The target is a phage associated protein from Neisseria.

Target sequence, whose residues carry no prefix: MKMIARVTGMKRSKGITEKGQSYDSTKLFIEIQFPESQDMCGFATQEFTYGTYENYEKLLASGVKMPFKAEIDFDFVTTGKVVKQIVTNVVPVFEKPKNS

Starting antibody Fv, numbered sequentially along its heavy (H:) and light (L:) chains: VH: EVQLQESGPGLVQPSQSLSITCTVSGFSLTNKRIHWVRQSPGKGLEWLGVIGAREGLIYNAAFISRLSISKDNSKSQVFFKMNSLQTNDTAIYFCVRPSYRTGGFEYWGQGTLVTVSA VL: DVLMTQTPLSLPVSLGDQASISCRSSQTLLYENGETYLEWYLQKPGQSPKLLIYKVSNRASGVPDRFSGSGSGTDFTLKISRVEAADLGVYYCFQHLGFSYTFGGGTKLEIK

Predicted structure:
Amino acid sequence: MKMIARVTGMKRSKGITEKGQSYDSTKLFIEIQFPESQDMCGFATQEFTYGTYENYEKLLASGVKMPFKAEIDFDFVTTGKVVKQIVTNVVPVFEKPKNS
Amino acid sequence: EVQLQESGPGLVQPSQSLSITCTVSGFSLTNKRIHWVRQSPGKGLEWLGVIGAREGLIYNAAFISRLSISKDNSKSQVFFKMNSLQTNDTAIYFCVRPSYRTGGFEYWGQGTLVTVSA
Amino acid sequence: DVLMTQTPLSLPVSLGDQASISCRSSQTLLYENGETYLEWYLQKPGQSPKLLIYKVSNRASGVPDRFSGSGSGTDFTLKISRVEAADLGVYYCFQHLGFSYTFGGGTKLEIK
Repeated sequence: MKMIARVTGMKRSKGITEKGQSYDSTKLFIEIQFPESQDMCGFATQEFTYGTYENYEKLLASGVKMPFKAEIDFDFVTTGKVVKQIVTNVVPVFEKPKNS
Repeated sequence: EVQLQESGPGLVQPSQSLSITCTVSGFSLTNKRIHWVRQSPGKGLEWLGVIGAREGLIYNAAFISRLSISKDNSKSQVFFKMNSLQTNDTAIYFCVRPSYRTGGFEYWGQGTLVTVSA
Repeated sequence: DVLMTQTPLSLPVSLGDQASISCRSSQTLLYENGETYLEWYLQKPGQSPKLLIYKVSNRASGVPDRFSGSGSGTDFTLKISRVEAADLGVYYCFQHLGFSYTFGGGTKLEIK
């Protein structure tokens, strides 16, 4: 699945929790449309995992500045009986949007 | 009253491009997303893509190489362009808006028939 | 991509019969938030599709209670307890798991 959207931020983390669980990730904050609702409007930023700690620096090295537009590939991962989405690829678009 | 109406070319030759305009009324494109769906005798309903209020885009993977969706908020219009048409692209094309109550596709245009014929 | 398989392709019935239509997904539709975004649509000849059921089992406004949806995971069913002439047409299941959107192939409900 591929989306064209704005990445508004990212963070990286790597370490071991107090319970001994290892973590090693980059997280992207991607602008997502709200479901339409009388109690919601517009859009929000949602967090997605994008590989390991190293992907943060790889994206910075590509020349991106926050926020940036990208072609973003998503895939499903199954955890137990449920599904969530992760980011598998990010290709920055360095052109300005034609309409805003 | 929410309305959507598609306007398309009717007949297109193979390898040509398709352009369809969806004109909306009764709501603003600045805060609503618009989906595109087609219906063909061979495949029934197919979801093609969506444009969000801030112009975020998701395309069906089978169409992403030849499909482009854009909009003009001030004209209340959404634009659908598909390149390299073949005869199996013959279908009725719909623009569609979800409703907030259900999240489902409750607002459909009437559809526009596009025939791809040599 | 998530594949949706509908059976049967054609379902001939007599008026007043019960009808049952199956929809099966290539992977679980249970999202991490605990919801399952599975819908049913009816398209009558010459009309745009109409939403019948959302989130597996919730009837849309104005849909008679003879329509019921059920299922979980990968297997879903639409039942019509007493088929009326107004129920004839093509039924489609639809999933929208995350950023994936897929219709089933359709089931034509028609008179024997």

All structures and binding effects described here are computed; none has been measured.

## Variant 1

In H:Y59G/L:L97I/L:F99P, the original H:Y59 grazes K2 and I4, and L:L97 rests on F76 and V83. L:F99 nestles among M3, I32, F48, F74 and Q85, its backbone hydrogen-bonded to Q85. Predictions suggest that these replacements may render the binder far less potent than the running best, here the starting design. No reliable pose emerges. Losing the well-packed phenylalanine is a plausible cause, although its effect is not isolated.

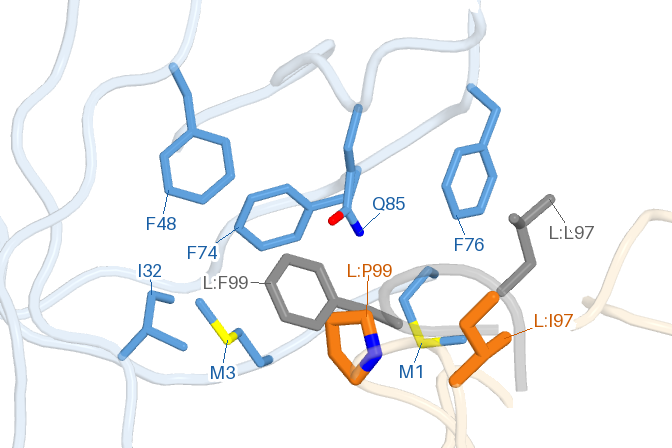
L:F99P and L:L97I near M3, I32, F48, F74 and F76, with old side chains gray, new ones orange and target residues blue. Throughout, dashed lines are the polar contacts of just the one model drawn; the text counts only contacts that most of the models share.

## Variant 2

H:G52P/H:G56R replaces two CDR-H2 glycines that lightly touch Q33 and I4, respectively. Evaluated computationally, the pair hurts binding severely. The binder cannot be placed with confidence; proline may distort the loop, or arginine may suit its surroundings poorly.

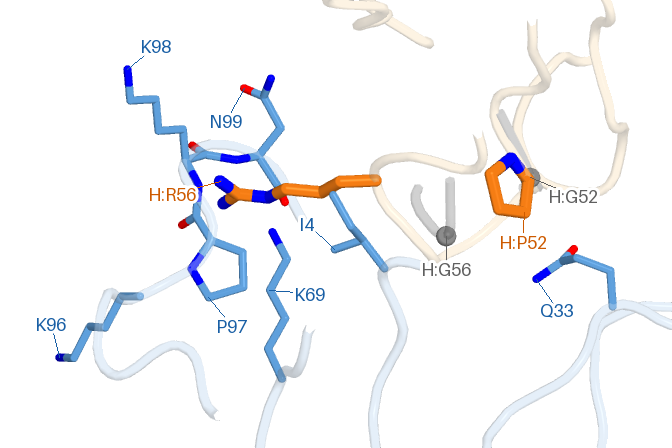
H:G52P and H:G56R laid onto the earlier design's pose, with I4, Q33 and K69.

## Variant 3

H:R54Y/L:G98F replaces an arginine that pairs with E31, leans on F43 and lies near the like-charged R6, along with a glycine that brushes Q85. Benchmarked against the running best, the variant ranks far lower for predicted binding. Its pose is uncertain, but a lost salt bridge and crowding in CDR-L3 could both contribute.

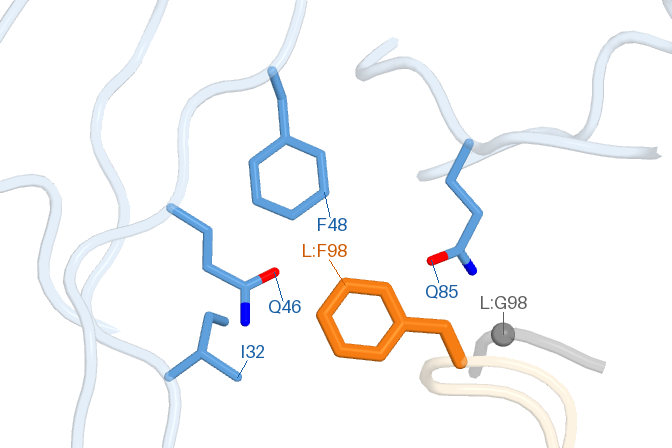
L:G98F with I32, Q46, F48 and Q85.

## Variant 4

H:A53S/L:G98L alters an alanine whose backbone hydrogen-bonds to Q33, and the same glycine beside Q85. This binder is predicted to underperform the running best. No dependable contacts are available, though a second setback involving L:G98 suggests little room for a side chain there.

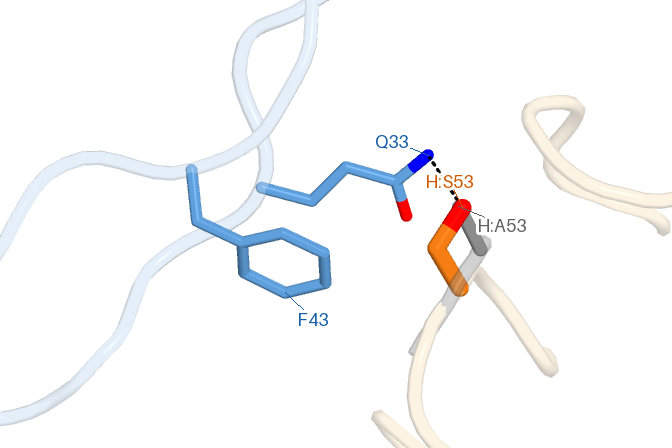
H:A53S beside Q33 and F43.

## Variant 5

H:L57N/L:L97H makes two leucines polar: H:L57 packs against I4 and pairs with its backbone, while L:L97 contacts F76 and V83. With these replacements, the complex is expected to be much less stable. Its geometry is unresolved, but histidine may be a poor partner for that hydrophobic patch.

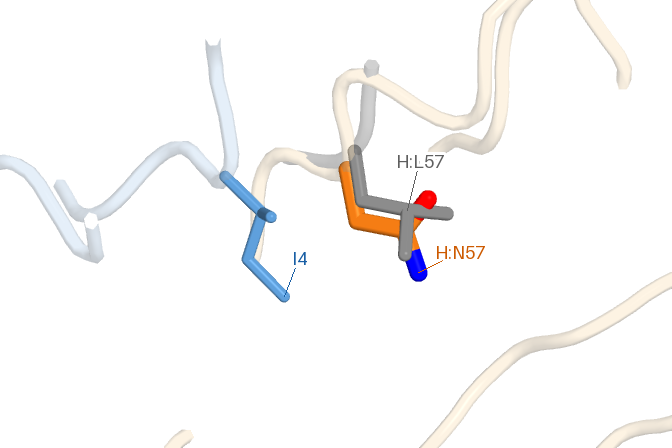
H:L57N beside I4.

## Variant 6

H:R33K/H:G56F changes a CDR-H1 arginine that hydrogen-bonds to the F34 backbone and the glycine that grazes I4. The model suggests that the pair greatly enhances recognition of the target, and it becomes the running best.

H:F56 now packs against M3, A5, I32, Q33 and F43, while H:K33 lies against Q33 and bonds to the backbones of both Q33 and F34. Nearby, the H:N31 backbone bonds to Q33, H:E55 forms a salt bridge with K69, and H:I58 takes over the M1 contact from L:S100. The ring probably fills a largely hydrophobic space that glycine leaves empty, although lysine may share the credit.

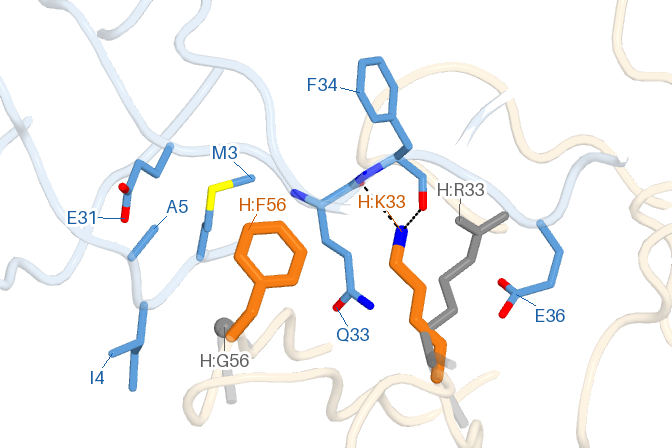
H:G56F and H:R33K with M3, A5, Q33 and F34.

## Variant 7

H:L57V/H:Y100D/L:G98D replaces the leucine on I4, a CDR-H3 tyrosine lying along E36, S37 and Q38, and the glycine near Q85. In the model, this may render the binder far less potent than the running best. No trustworthy pose results. H:D100 might be repelled by E36, and L:D98 again adds bulk in place of glycine.

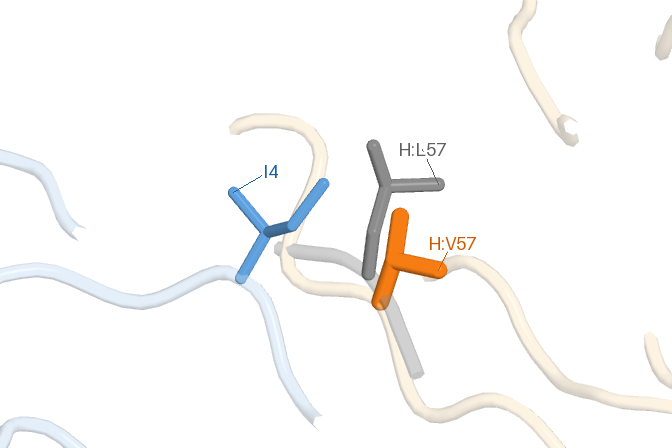
H:L57V beside I4.

## Variant 8

H:L57E/H:Y100R revisits the leucine on I4 and the tyrosine on the E36–Q38 loop. On evaluation, the pair helps predicted binding and is carried forward. H:E57 gives up packing against I4 but keeps the backbone hydrogen bond, suggesting that leucine is dispensable. H:R100 retains the loop contacts and adds a backbone pairing with Q38, while H:K32 makes a salt bridge to E36. Positive charge plausibly suits this acidic neighbourhood.

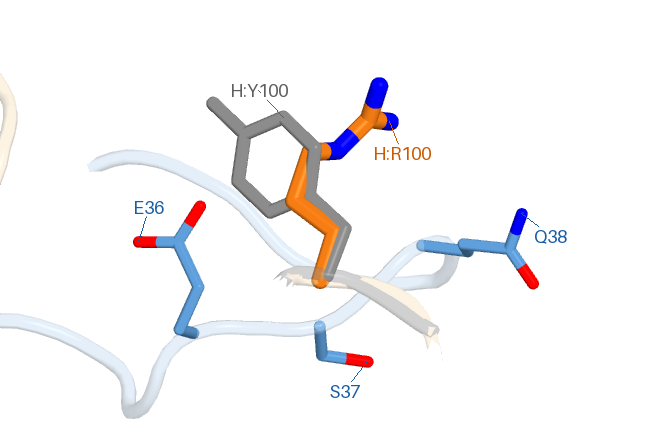
H:Y100R along E36, S37 and Q38.

## Variant 9

H:P98L/L:Y31F changes a proline resting on E36 and a CDR-L1 tyrosine that skims V82, V83 and Q85. The variant ranks about level with the running best for predicted binding and is not kept. H:L98 still contacts E36 and L:F31 settles onto V83, but the H:K32–E36 salt bridge and the H:R100–Q38 backbone bond disappear. Gains and losses may cancel.

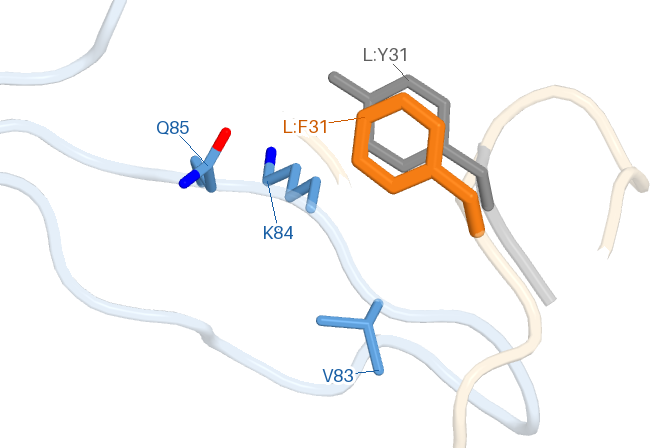
L:Y31F beside V83, K84 and Q85.

## Variant 10

H:R101Y/L:Y31F/L:G34R replaces an arginine that just reaches Q38, the tyrosine skimming V82, V83 and Q85, and a glycine with no persistent target contact. This binder is predicted to outbind the running best and takes its place. H:Y101 packs against Q38 and L:F31 against V83, whereas L:R34 only brushes V82. Closer aromatic packing at two sites may explain the gain, though the three contributions cannot be separated.

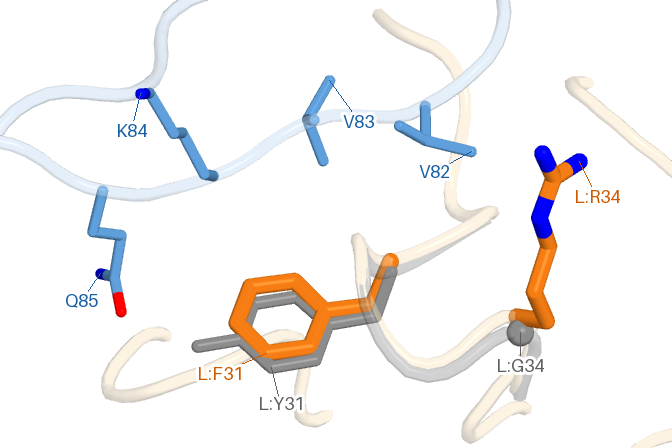
L:Y31F and L:G34R along V82, V83, K84 and Q85.

## Variant 11

H:N31Q/H:R54F alters an asparagine whose backbone bonds to Q33 and the arginine that engages E31 and F43. Assuming the binder acquires both, the modelled complex will be less stable. H:Q31 scarcely reaches Q33, and H:F54 keeps F43 but cannot pair with E31. The H:E55–K69, H:F56–A5 and H:R100–E36 contacts also vanish. Aromatic packing apparently does not make up for the lost polar interactions.

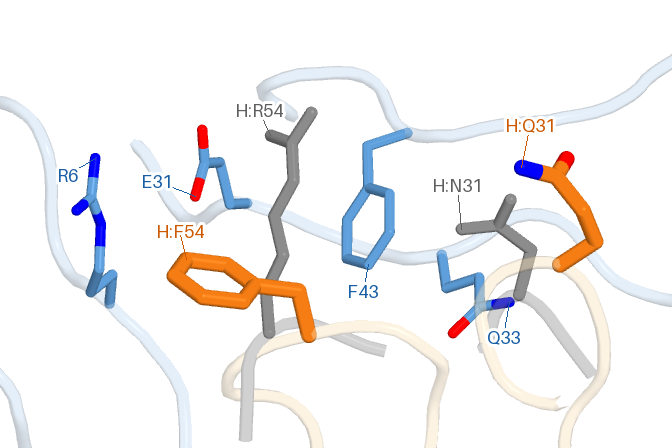
H:R54F and H:N31Q with R6, E31, Q33 and F43.

## Variant 12

H:G52K/H:I58Y enlarges the glycine near Q33 and an isoleucine that contacts M1 and M3. The model suggests that this strongly hinders recognition. H:K52 packs against Q33 and H:Y58 against K2 and M3, while H:F56 trades M3 for R6. The H:K33 bond to Q33 and the H:E55–K69 salt bridge are lost, so the added bulk probably disturbs how CDR-H2 is seated.

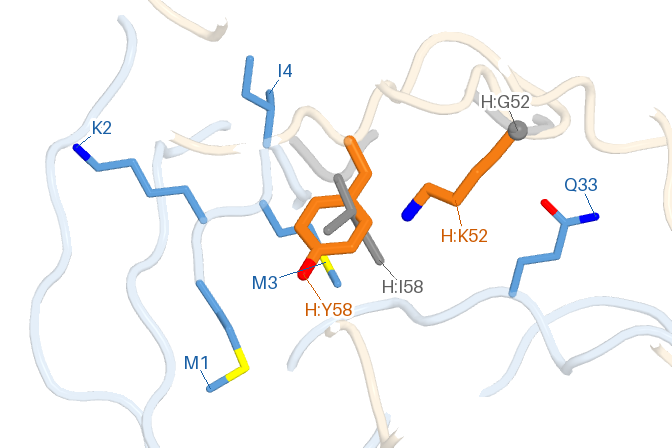
H:I58Y and H:G52K with M1, K2, M3, I4 and Q33.

## Variant 13

H:F56E/L:F31Y replaces the ring lying among M3, A5, I32, Q33 and F43, and restores tyrosine at the V83 contact. By prediction, the pair may leave the binder far less potent than the running best. H:E56 packs only against A5 and bonds to the Q33 backbone; both H:K33 hydrogen bonds and the H:E55–K69 salt bridge are lost. Since L:Y31 still rests on V83, the likelier cause is a charge replacing the ring in a hydrophobic site.

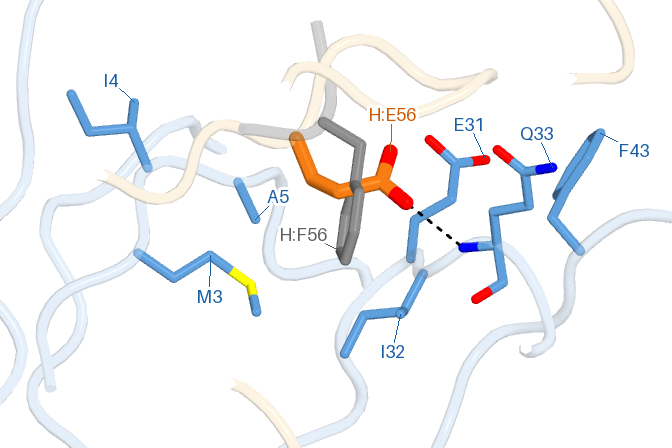
H:F56E among M3, A5, I32, Q33 and F43.

## Variant 14

H:R100K/H:Y101F changes the arginine that contacts E36 and S37 and pairs with the Q38 backbone, plus the tyrosine on Q38. In the computed evaluation, the pair does little to help or hurt binding and is not retained. H:K100 keeps the backbone bond and packs against S37 and Q38, and H:F101 stays on Q38. Neither the guanidinium nor the hydroxyl group appears essential.

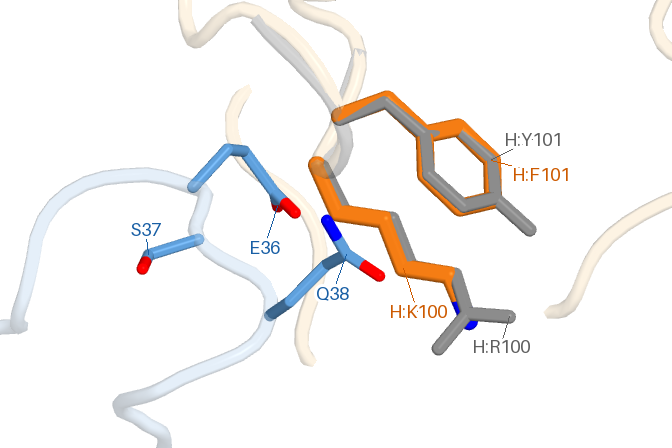
H:R100K and H:Y101F along E36, S37 and Q38.

## Variant 15

H:K33R/H:R100L/H:Y101S replaces the lysine bonded to the Q33 and F34 backbones and the same two residues on the E36–Q38 loop. Against the running best, the variant ranks lower for predicted binding. H:R33 holds Q33 but not F34, H:S101 makes no lasting contact, and the H:K32–E36 salt bridge breaks. H:L100 preserves loop packing and the backbone bond, so the cost may lie in the missing charge, ring or F34 bond.

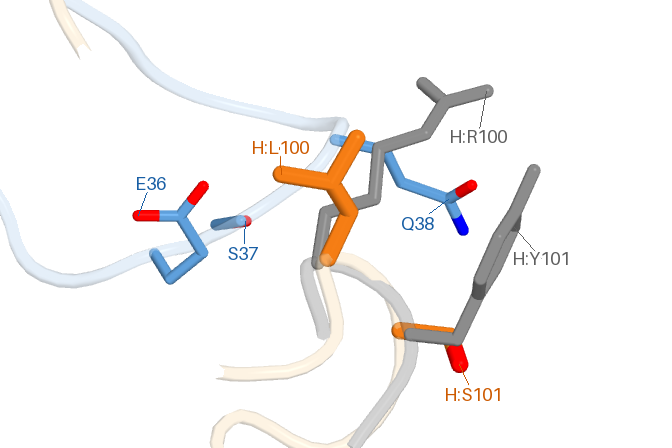
H:R100L and H:Y101S along E36, S37 and Q38.

## Variant 16

H:A53V/L:L97V changes the alanine that bonds to Q33 and touches F43, and the leucine on F76. This binder is expected to underperform the running best. Both valines preserve those contacts and H:W47 gains M1, but the H:N31–Q33, H:E55–K69 and H:F56–A5 interactions disappear. Direct contacts do not explain the result; a branched side chain may shift neighbouring residues.

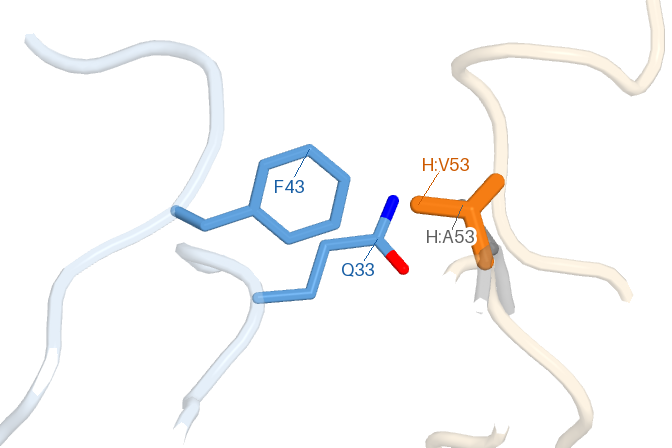
H:A53V beside Q33 and F43.

## Variant 17

L:F31G/L:L97F/L:F99E replaces the ring on V83, the leucine on F76, and the phenylalanine among M1, M3, I32, F48, F74 and Q85. With all three, the complex is predicted to be less stable. L:F97 covers F76 and V83, but L:G31 loses steady contact, and L:E99 retains only I32 and F74, without the backbone bond to Q85. Other contacts rearrange, with H:F56 losing M3 and H:K33 losing F34. Removing two rings from hydrophobic surfaces probably outweighs adding one.

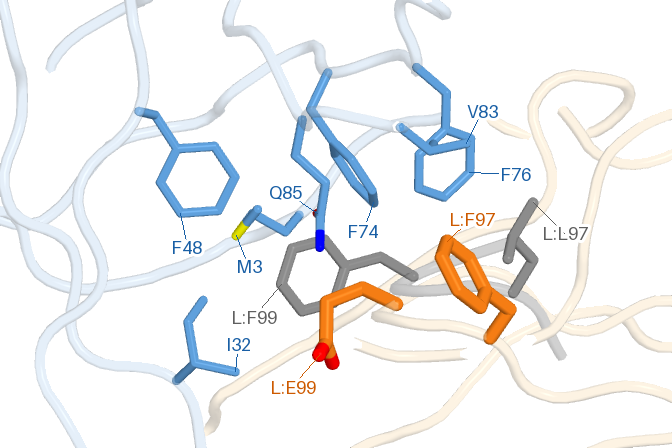
L:F99E and L:L97F with M3, I32, F48, F74, F76 and V83.

## The resulting design

The overall best is variant 10, which carries H:R33K/H:G56F/H:L57E/H:Y100R/H:R101Y/L:Y31F/L:G34R. Its interface is modelled with confidence, and its predicted binding is far better than that of the starting design.

Final sequence: VH: EVQLQESGPGLVQPSQSLSITCTVSGFSLTNKKIHWVRQSPGKGLEWLGVIGAREFEIYNAAFISRLSISKDNSKSQVFFKMNSLQTNDTAIYFCVRPSRYTGGFEYWGQGTLVTVSA VL: DVLMTQTPLSLPVSLGDQASISCRSSQTLLFENRETYLEWYLQKPGQSPKLLIYKVSNRASGVPDRFSGSGSGTDFTLKISRVEAADLGVYYCFQHLGFSYTFGGGTKLEIK

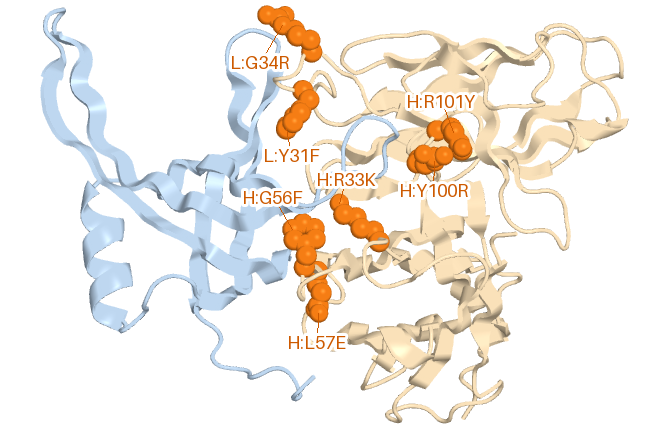
The final complex, with the target pale blue, the binder pale orange and side chains that differ from the start as orange spheres.

The predictions favor two aromatic anchors: H:F56 against M3, A5, I32 and F43, and L:F99 against M3, I32, F48 and F74. Hydrophobic side chains support them, with H:I58 on M1 and M3, L:L97 on F76 and L:F31 on V83. Around this core, the favored design pairs complementary charges (H:R54 with E31, H:E55 with K69, H:K32 with E36) and bonds H:K33 to the Q33 and F34 backbones. Backbone pairing with K2, I4 and V83 holds the target's strands. The E36–Q38 loop appears to suit arginine or lysine at H:100, followed by tyrosine or phenylalanine at H:101.

The predictions disfavor acidic residues at either anchor or at H:100, loss of the H:R54 salt bridge, and larger residues at H:G52, H:A53 or L:G98. Because every variant combines replacements, each of these preferences remains an inference.